# Mutating a nanobody against a CoA-binding domain protein

The target was the CoA-binding domain-containing protein of *Negativicoccus succinicivorans*.

Target sequence: MTVQEALQKKVWAVVGATPKPEKFGYKVYTVLKKNDYEVYPVHPNATEIDGSPVYHSVLDLPVVPDVVDLVVGEEPGLKAVAECAEKGVKTMWFQPGADTPRVLEAAKNAGINVIQDCVLVRL

Starting nanobody, numbered sequentially rather than by an antibody scheme: QLQLVESGGGLVQAGGSLRLSCTASGSTGHMGWFRQGPGKEREFVAYINADGSTTYYADSVKGRFTISRDNAKNTLYLQMNSLKSEDTAVYYCAAFVVDDGDIDIVWGKGTRVTVSS

Computed backbone of the complex, before any changes:
């Protein structure tokens, strides 16, 4: 799946979506929401972002997202890849800083389509 | 704590070139350049990963700008060719750092680029 094809998909989750406006994960989450995507915020500790409830794992989502956007460091990234594989997620989008070789290899080994790009560039 | 210092900005004629540098106070991972034009929000320009193997660019600069790095010198570069008046902005060096599992952006002070017609 190409960058352009992924951007045509409606249902997204952002792993690393946080209510702190200075964090990259907030910027990623909010740009997707502003562009009319159906976006589920995922973060292990946050409870709410701008009035929307936060899920603590991809496994807790009520749907299987078309794309999971990853904006966390390597250790939570490896966990998120394993959870996406279990959930049946087919495509993961790795933001700047989330695309370490170990995380990308784990996603590829799980049969997940890998995109390395930044939604702030594309939207 | 990581500090980023940009240099190389200035006044240049349209069609001209500039090379921006950003020196980091220590080892950095993934880096990029952003810019903020007059009356505009800060926007992404270019990204490079830690070992330089992956780069990507905003559509508005693709083919004209080149991001590169010299990890031995902790220095990030932006070569800007075929400059246009719309490239006038303050350019910010950025590092994408992990803080408690989340990704932060550490910003430099910025360097001003003015492109005259």
């Amino acid at each position: 799946m190409t960058v352009q094809e992924a951007l045509q998909k409606k249902v997204w989750a952002v792993v690393g979506a946080t209510p702190k406006p200075e964090k990259f994960g907030y910027k990623v989450y909010t740009v997707l929401k502003k562009n009319d995507y159906e976006v589920y915020p995922v973060h292990p500790n946050a409870t709410e972002i701008d009035g929307s409830p936060v899920y603590h794992s991809v496994l807790d989502l009520p749907v299987v997202p078309d794309v999971v956007d990853l904006v966390v460091g390597e250790e939570p990234g490896l966990k998120a890849v394993a959870e996406c594989a279990e959930k049946g997620v087919k495509t993961m989008w790795f933001q700047p800083g989330a695309d370490t070789p170990r995380v990308l290899e784990a996603a590829k080994n799980a049969g997940i389509n890998v995109i390395q790009d930044c939604v702030l560039v594309r939207l | 704590q990581l500090q980023l210092v940009e240099s190389g900005g200035g006044l240049v004629q349209a069609g001209g070139s500039l090379r921006l540098s950003c020196t980091a106070s220590g080892s950095t991972g993934h880096m990029g350049w952003f810019r903020q034009g007059p009356g505009k929000e800060r926007e992404f320009v270019a990204y490079i990963n830690a070992d330089g193997s992956t780069t990507y660019y905003a559509d508005s600069v693709k083919g004209r700008f080149t991001i590169s790095r010299d990890n031995a010198k902790n220095t990030l570069y932006l070569q800007m060719n075929s400059l246009k008046s719309e490239d006038t902005a303050v350019y910010y060096c950025a590092a994408f750092v992990v803080d408690d599992g989340d990704i932060d952006i550490v910003w430099g002070k910025g360097t001003r680029v003015t492109v005259s017609s």

All structures and binding changes described here were computed with a structure prediction model, and none was measured.

## 1. V98Q

V98Q put a longer, polar side chain into the binder's CDR3 loop, where valine had rested against target G73. Introduced into the binder, the mutation left predicted affinity about the same. Glutamine lay against G73 too, suggesting that this contact did not depend on valine's shape. The starting design remained the reference for comparison.

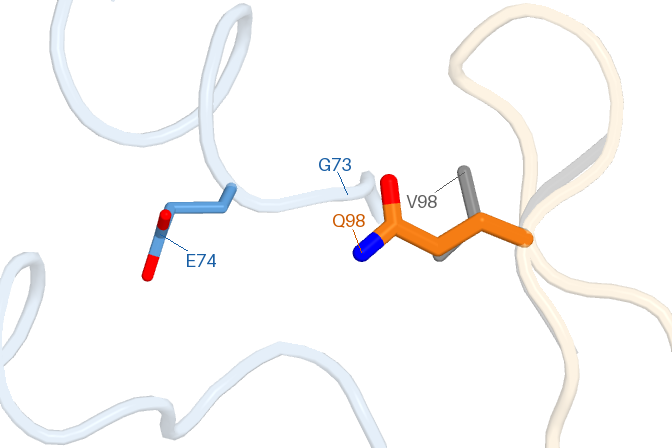
V98Q beside target G73 and E74, with the old side chain gray, the new one orange and target residues blue. Here and below, any dashes link polar atoms that lie close in one sampled model; the discussion ignores those that don't recur across predictions.

## 2. T54V

T54V replaced a hydroxyl with a methyl group in CDR2, where threonine had grazed Q116 on a target strand. According to the model, the mutation increased binding, and this variant became the reference. Valine also only grazed Q116, but binder F44 now met target C118, and binder Y57 gained a backbone hydrogen bond to target R122. The benefit may have come from a subtle reseating of the neighboring binder surface.

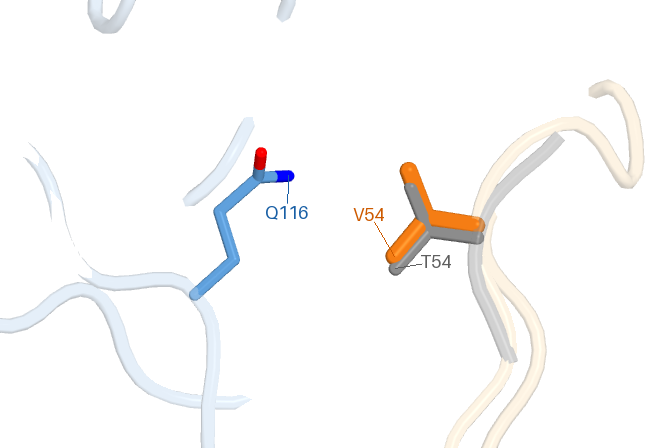
T54V beside target Q116.

## 3. I105W

I105W enlarged a residue at the end of CDR3 that had leaned on F24 in a target helix. For this variant, predicted affinity fell far below the reference. Tryptophan still reached F24, but the contacts that binder F44 and Y57 had just gained disappeared. The bulky indole probably shifted the binder at a cost to the rest of the interface.

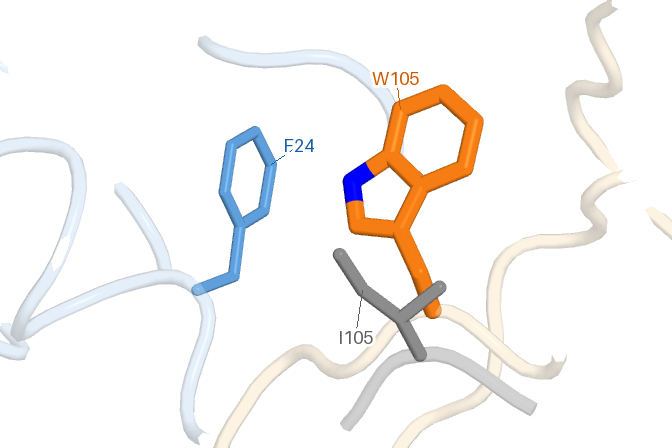
I105W beside target F24.

## 4. D104P

D104P removed a CDR3 aspartate that had lain against target K23 and formed a salt bridge with it. The mutation severely compromised predicted affinity. The model could not place the binder reliably, so there were no new contacts to read. Proline lacks the negative charge and restricts the backbone, and either effect could have been responsible.

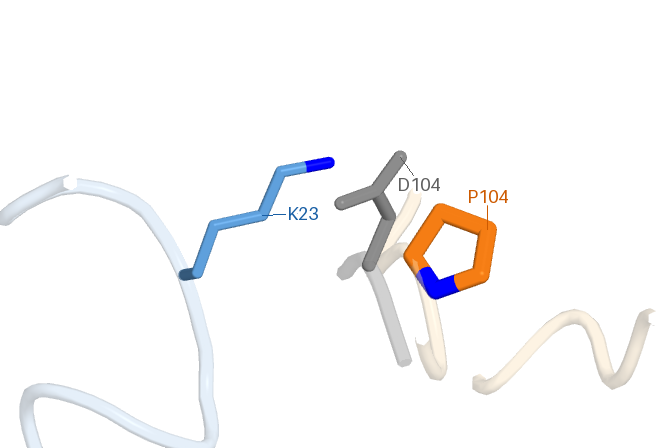
D104P beside target K23.

## 5. Y56F

Y56F took the hydroxyl off a ring at the edge of CDR2 that had touched target Q116, D117 and C118. The model indicated increased binding, and Y56F joined T54V in the reference. Phenylalanine kept those contacts and also reached target P96 and V121. Without a hydroxyl needing water or a hydrogen-bond partner, the ring could probably settle closer to these nonpolar side chains.

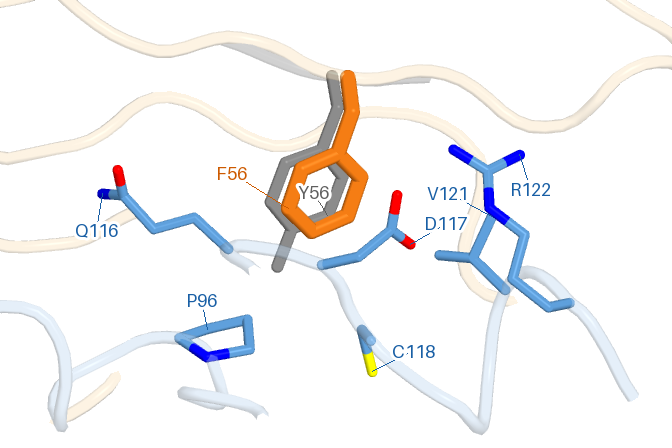
Y56F among target P96, Q116, D117, C118, V121 and R122.

## 6. F96L

F96L exchanged an aromatic ring near the start of CDR3, previously against target F24 and P96, for a smaller aliphatic group. Relative to the reference, predicted affinity dropped sharply. Leucine touched the same residues, but binder F44 parted from target P96 and C118, and binder Y47 lost its hydrogen bond to target D99. The ring seemed to help hold neighboring binder residues against the target.

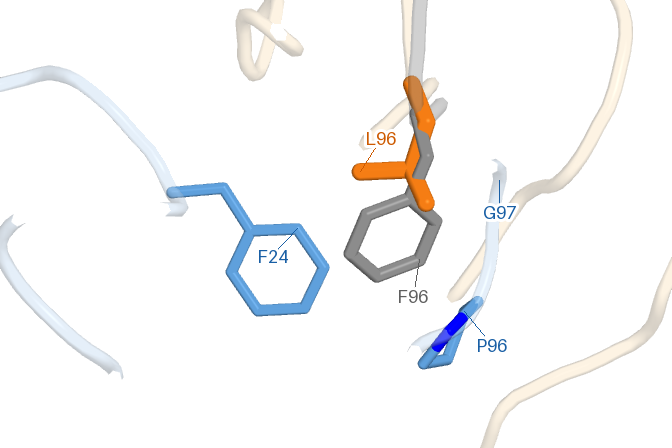
F96L beside target F24, P96 and G97.

## 7. F56L

F56L removed the binder ring that had spanned target P96, Q116, D117, C118 and V121. With leucine in its place, computed affinity was badly compromised. The new side chain retained only D117, and the hydrogen bonds from binder H30 to target D99 and from binder Y57 to target R122 were lost. Both tyrosine and phenylalanine had covered more of this patch, so a broad, flat ring probably mattered more than hydrophobicity alone.

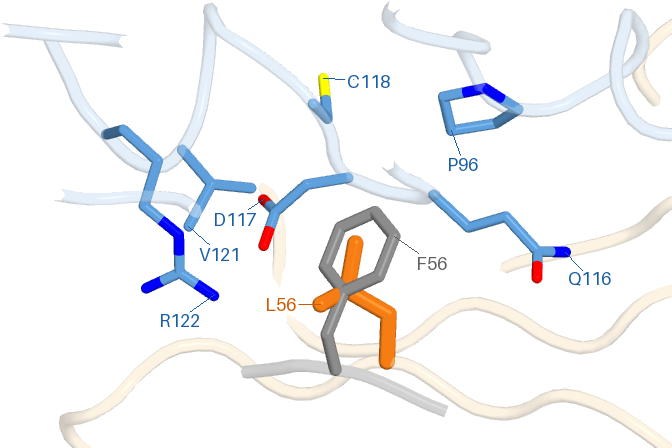
F56L among target P96, Q116, D117, C118, V121 and R122.

## 8. F96H

F96H placed a smaller, polar ring where the binder's phenylalanine had met target F24 and P96. According to the model, binding decreased greatly. No dependable bound arrangement emerged. Aromatic character alone was apparently insufficient, perhaps because histidine's nitrogens are costly to bury against nonpolar partners.

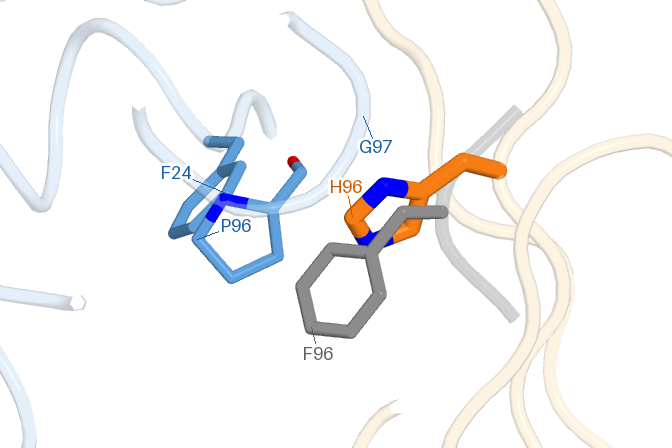
F96H beside target F24, P96 and G97.

## 9. F96Q

F96Q swapped the same phenylalanine, the partner of target F24 and P96, for a flexible side chain ending in an amide. Predicted affinity fell steeply from that of the reference. The binder's placement was again too uncertain to interpret. Glutamine presumably supplied too little rigid, nonpolar surface for this site.

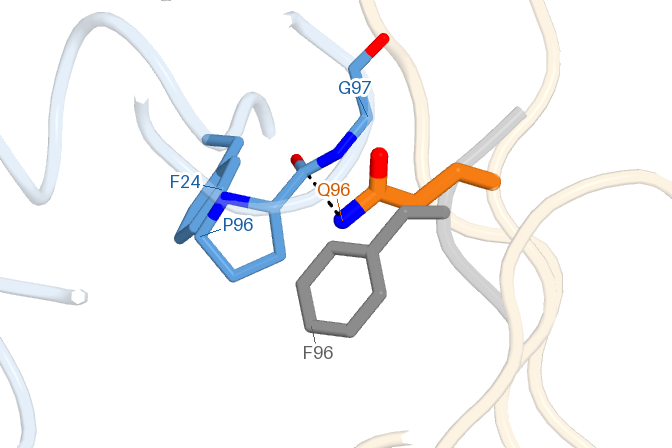
F96Q beside target F24, P96 and G97.

## 10. I103M

I103M removed the branch from a CDR3 side chain that had nestled among target F24, V71, V72, G97 and A98, with its backbone hydrogen-bonded to that of F24. The mutation gave a much weaker predicted affinity. Methionine lost A98 and the backbone bond. Binder H30 also lost its hydrogen bond to target D99, and binder F44 left target P96 and C118. A longer, more flexible chain probably fitted this pocket less snugly than isoleucine.

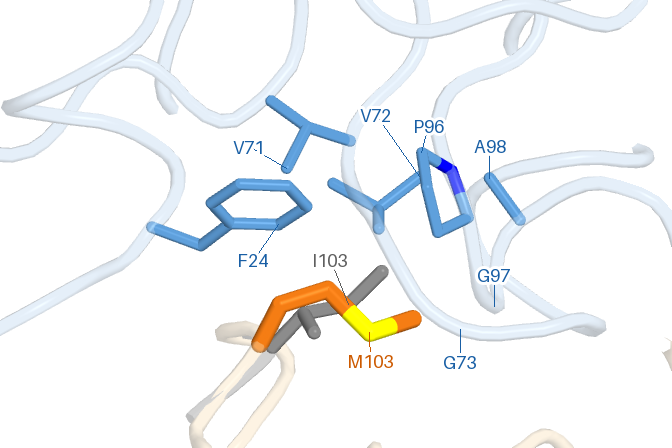
I103M among target F24, V71, V72, G97 and A98.

## 11. I103V

I103V shortened the same isoleucine by one carbon within its pocket of target F24, V71, V72, G97 and A98. The model showed a large decrease in binding. Valine touched all the same residues, although its backbone now hydrogen-bonded to target V71 instead of F24. The contacts did not readily explain so large a loss, but an underfilled pocket may have let the loop slip.

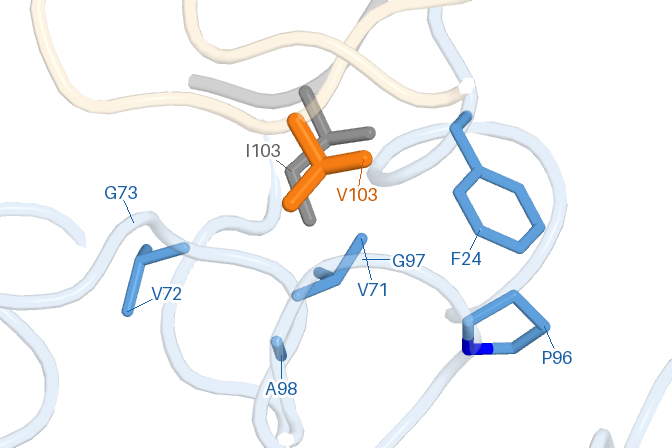
I103V among target F24, V71, V72, G97 and A98.

## 12. I103L

I103L moved the branch point, without changing the volume, of the side chain held by target F24, V71, V72, G97 and A98. For this variant, expected affinity fell far below the reference. Leucine lost A98 and the backbone bond to F24. Binder F44 separated from target P96 and C118, and binder F56 from target Q116, while binder K62 approached the likewise positive target R122. Taken with methionine and valine, this suggested that the pocket needed both isoleucine's size and its branch next to the backbone.

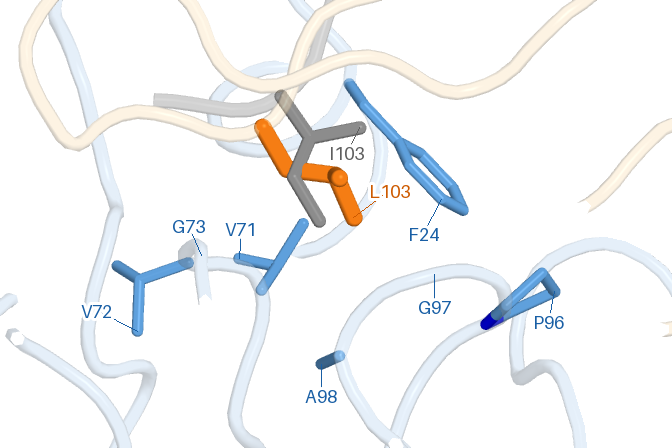
I103L among target F24, V71, V72, G97 and A98.

## 13. F96I

F96I substituted a branched aliphatic side chain for the binder ring lying against target F24 and P96. Once it was introduced, predicted affinity was heavily compromised. Isoleucine kept both partners, but binder F44 and F56 lost target P96, and F44 also lost target C118. As with leucine, a nonpolar side chain of a different shape appeared unable to support the surrounding packing.

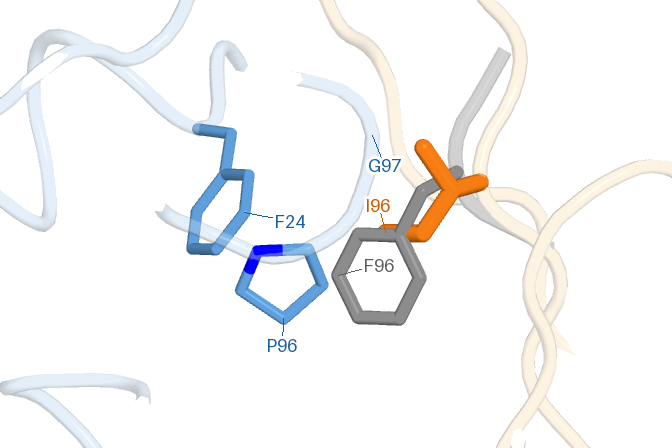
F96I beside target F24, P96 and G97.

## 14. F96A

F96A cut the binder side chain that had engaged target F24 and P96 down to a methyl group. In the model, this greatly reduced binding. Alanine merely brushed target P96 and G97, and binder F44 and F56 lost the same contacts as in the F96I variant. Every replacement at this position was consistent with a need for a large, flat, nonpolar ring.

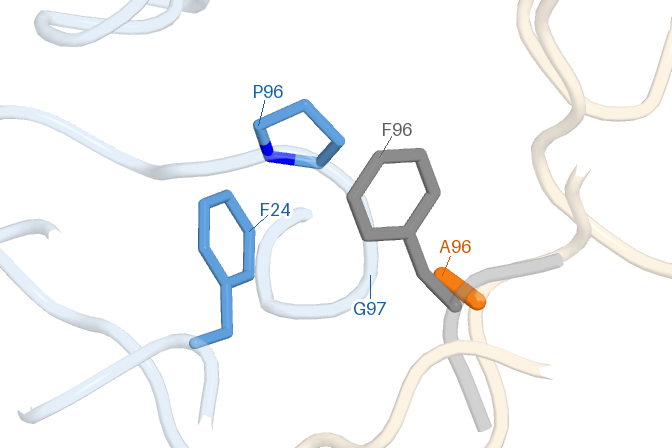
F96A beside target F24, P96 and G97.

## 15. V54T

V54T restored the original CDR2 threonine where valine, in the reference carrying Y56F, had come to rest against target Q116. Predicted affinity fell sharply, so valine was retained. Threonine made only glancing contact with Q116. The two side chains are nearly the same shape, so the results in both directions pointed to a preference for methyl over hydroxyl, though the small contact change hardly accounted for the size of the drop.

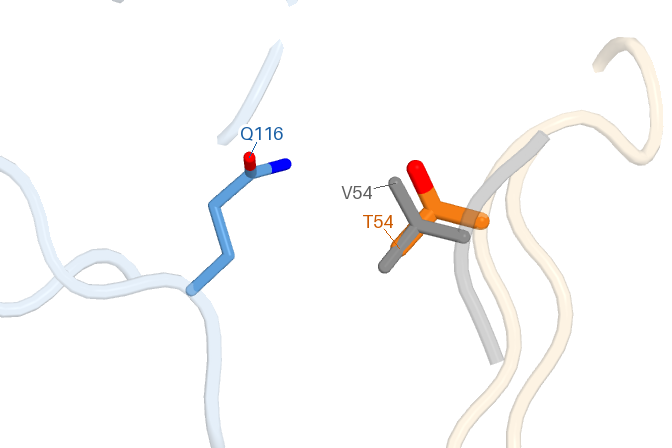
V54T beside target Q116.

## 16. H30D

H30D introduced a negative charge into CDR1, where histidine had touched target G97 and hydrogen-bonded to target D99. According to the model, the mutation increased binding, and it was carried into the reference. Aspartate stayed against G97 and gained a hydrogen bond to its backbone. Carboxylates are good acceptors for backbone NH groups, and this bond may have outweighed the costs: the bond to target D99 gave way to a close pair of like charges, and binder F56 lost target P96.

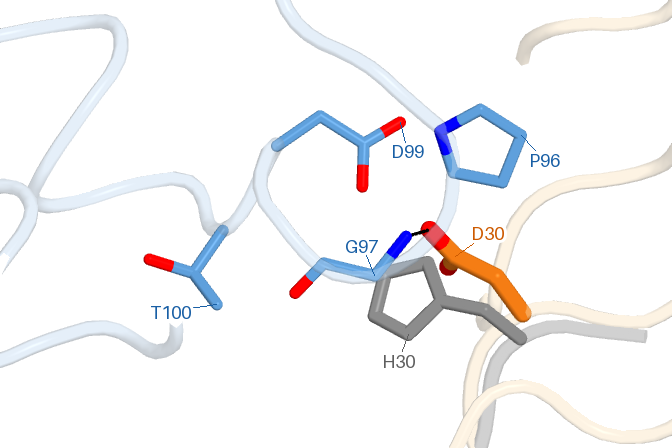
H30D beside target P96, G97, D99 and T100.

## The final design and what the target favored

The best design combined H30D, T54V and Y56F. It was predicted to bind far better than the starting nanobody, and its interface was modelled with confidence.

Final sequence: QLQLVESGGGLVQAGGSLRLSCTASGSTGDMGWFRQGPGKEREFVAYINADGSVTFYADSVKGRFTISRDNAKNTLYLQMNSLKSEDTAVYYCAAFVVDDGDIDIVWGKGTRVTVSS

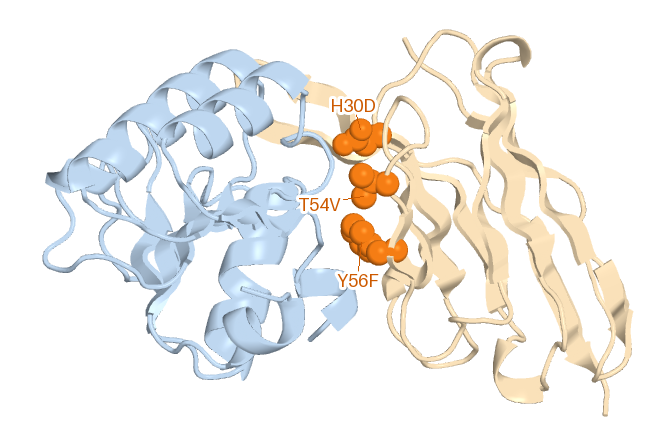
The final complex, with the target pale blue, the binder pale orange and the side chains changed by H30D, T54V and Y56F as orange spheres.

The predictions favored closely fitted nonpolar side chains at the heart of the interface. These were phenylalanine at binder position 96 against target F24 and P96, isoleucine at 103 among target F24, V71, V72, G97 and A98, and phenylalanine at 56 across target Q116 to C118 and V121. Valine was preferred to threonine at 54, beside target Q116.

Around this core, the predictions favored aspartate at binder position 30, bonded to the backbone of target G97, and keeping binder D104 paired with target K23. Salt bridges from binder D99 to target K23 and from binder D59 to target R122 also persisted, as did the packing of binder F44 and Y47, but no mutation tested them. Binder position 98 tolerated glutamine without gain.

The predictions argued against smaller or more polar residues at binder position 96, leucine at 56, proline at 104, the bulk of tryptophan at 105, and even close relatives of isoleucine at 103. Several of these mutations kept their own partners while contacts elsewhere were lost, so the favored side chains were those that fitted locally and also left the rest of the binder seated.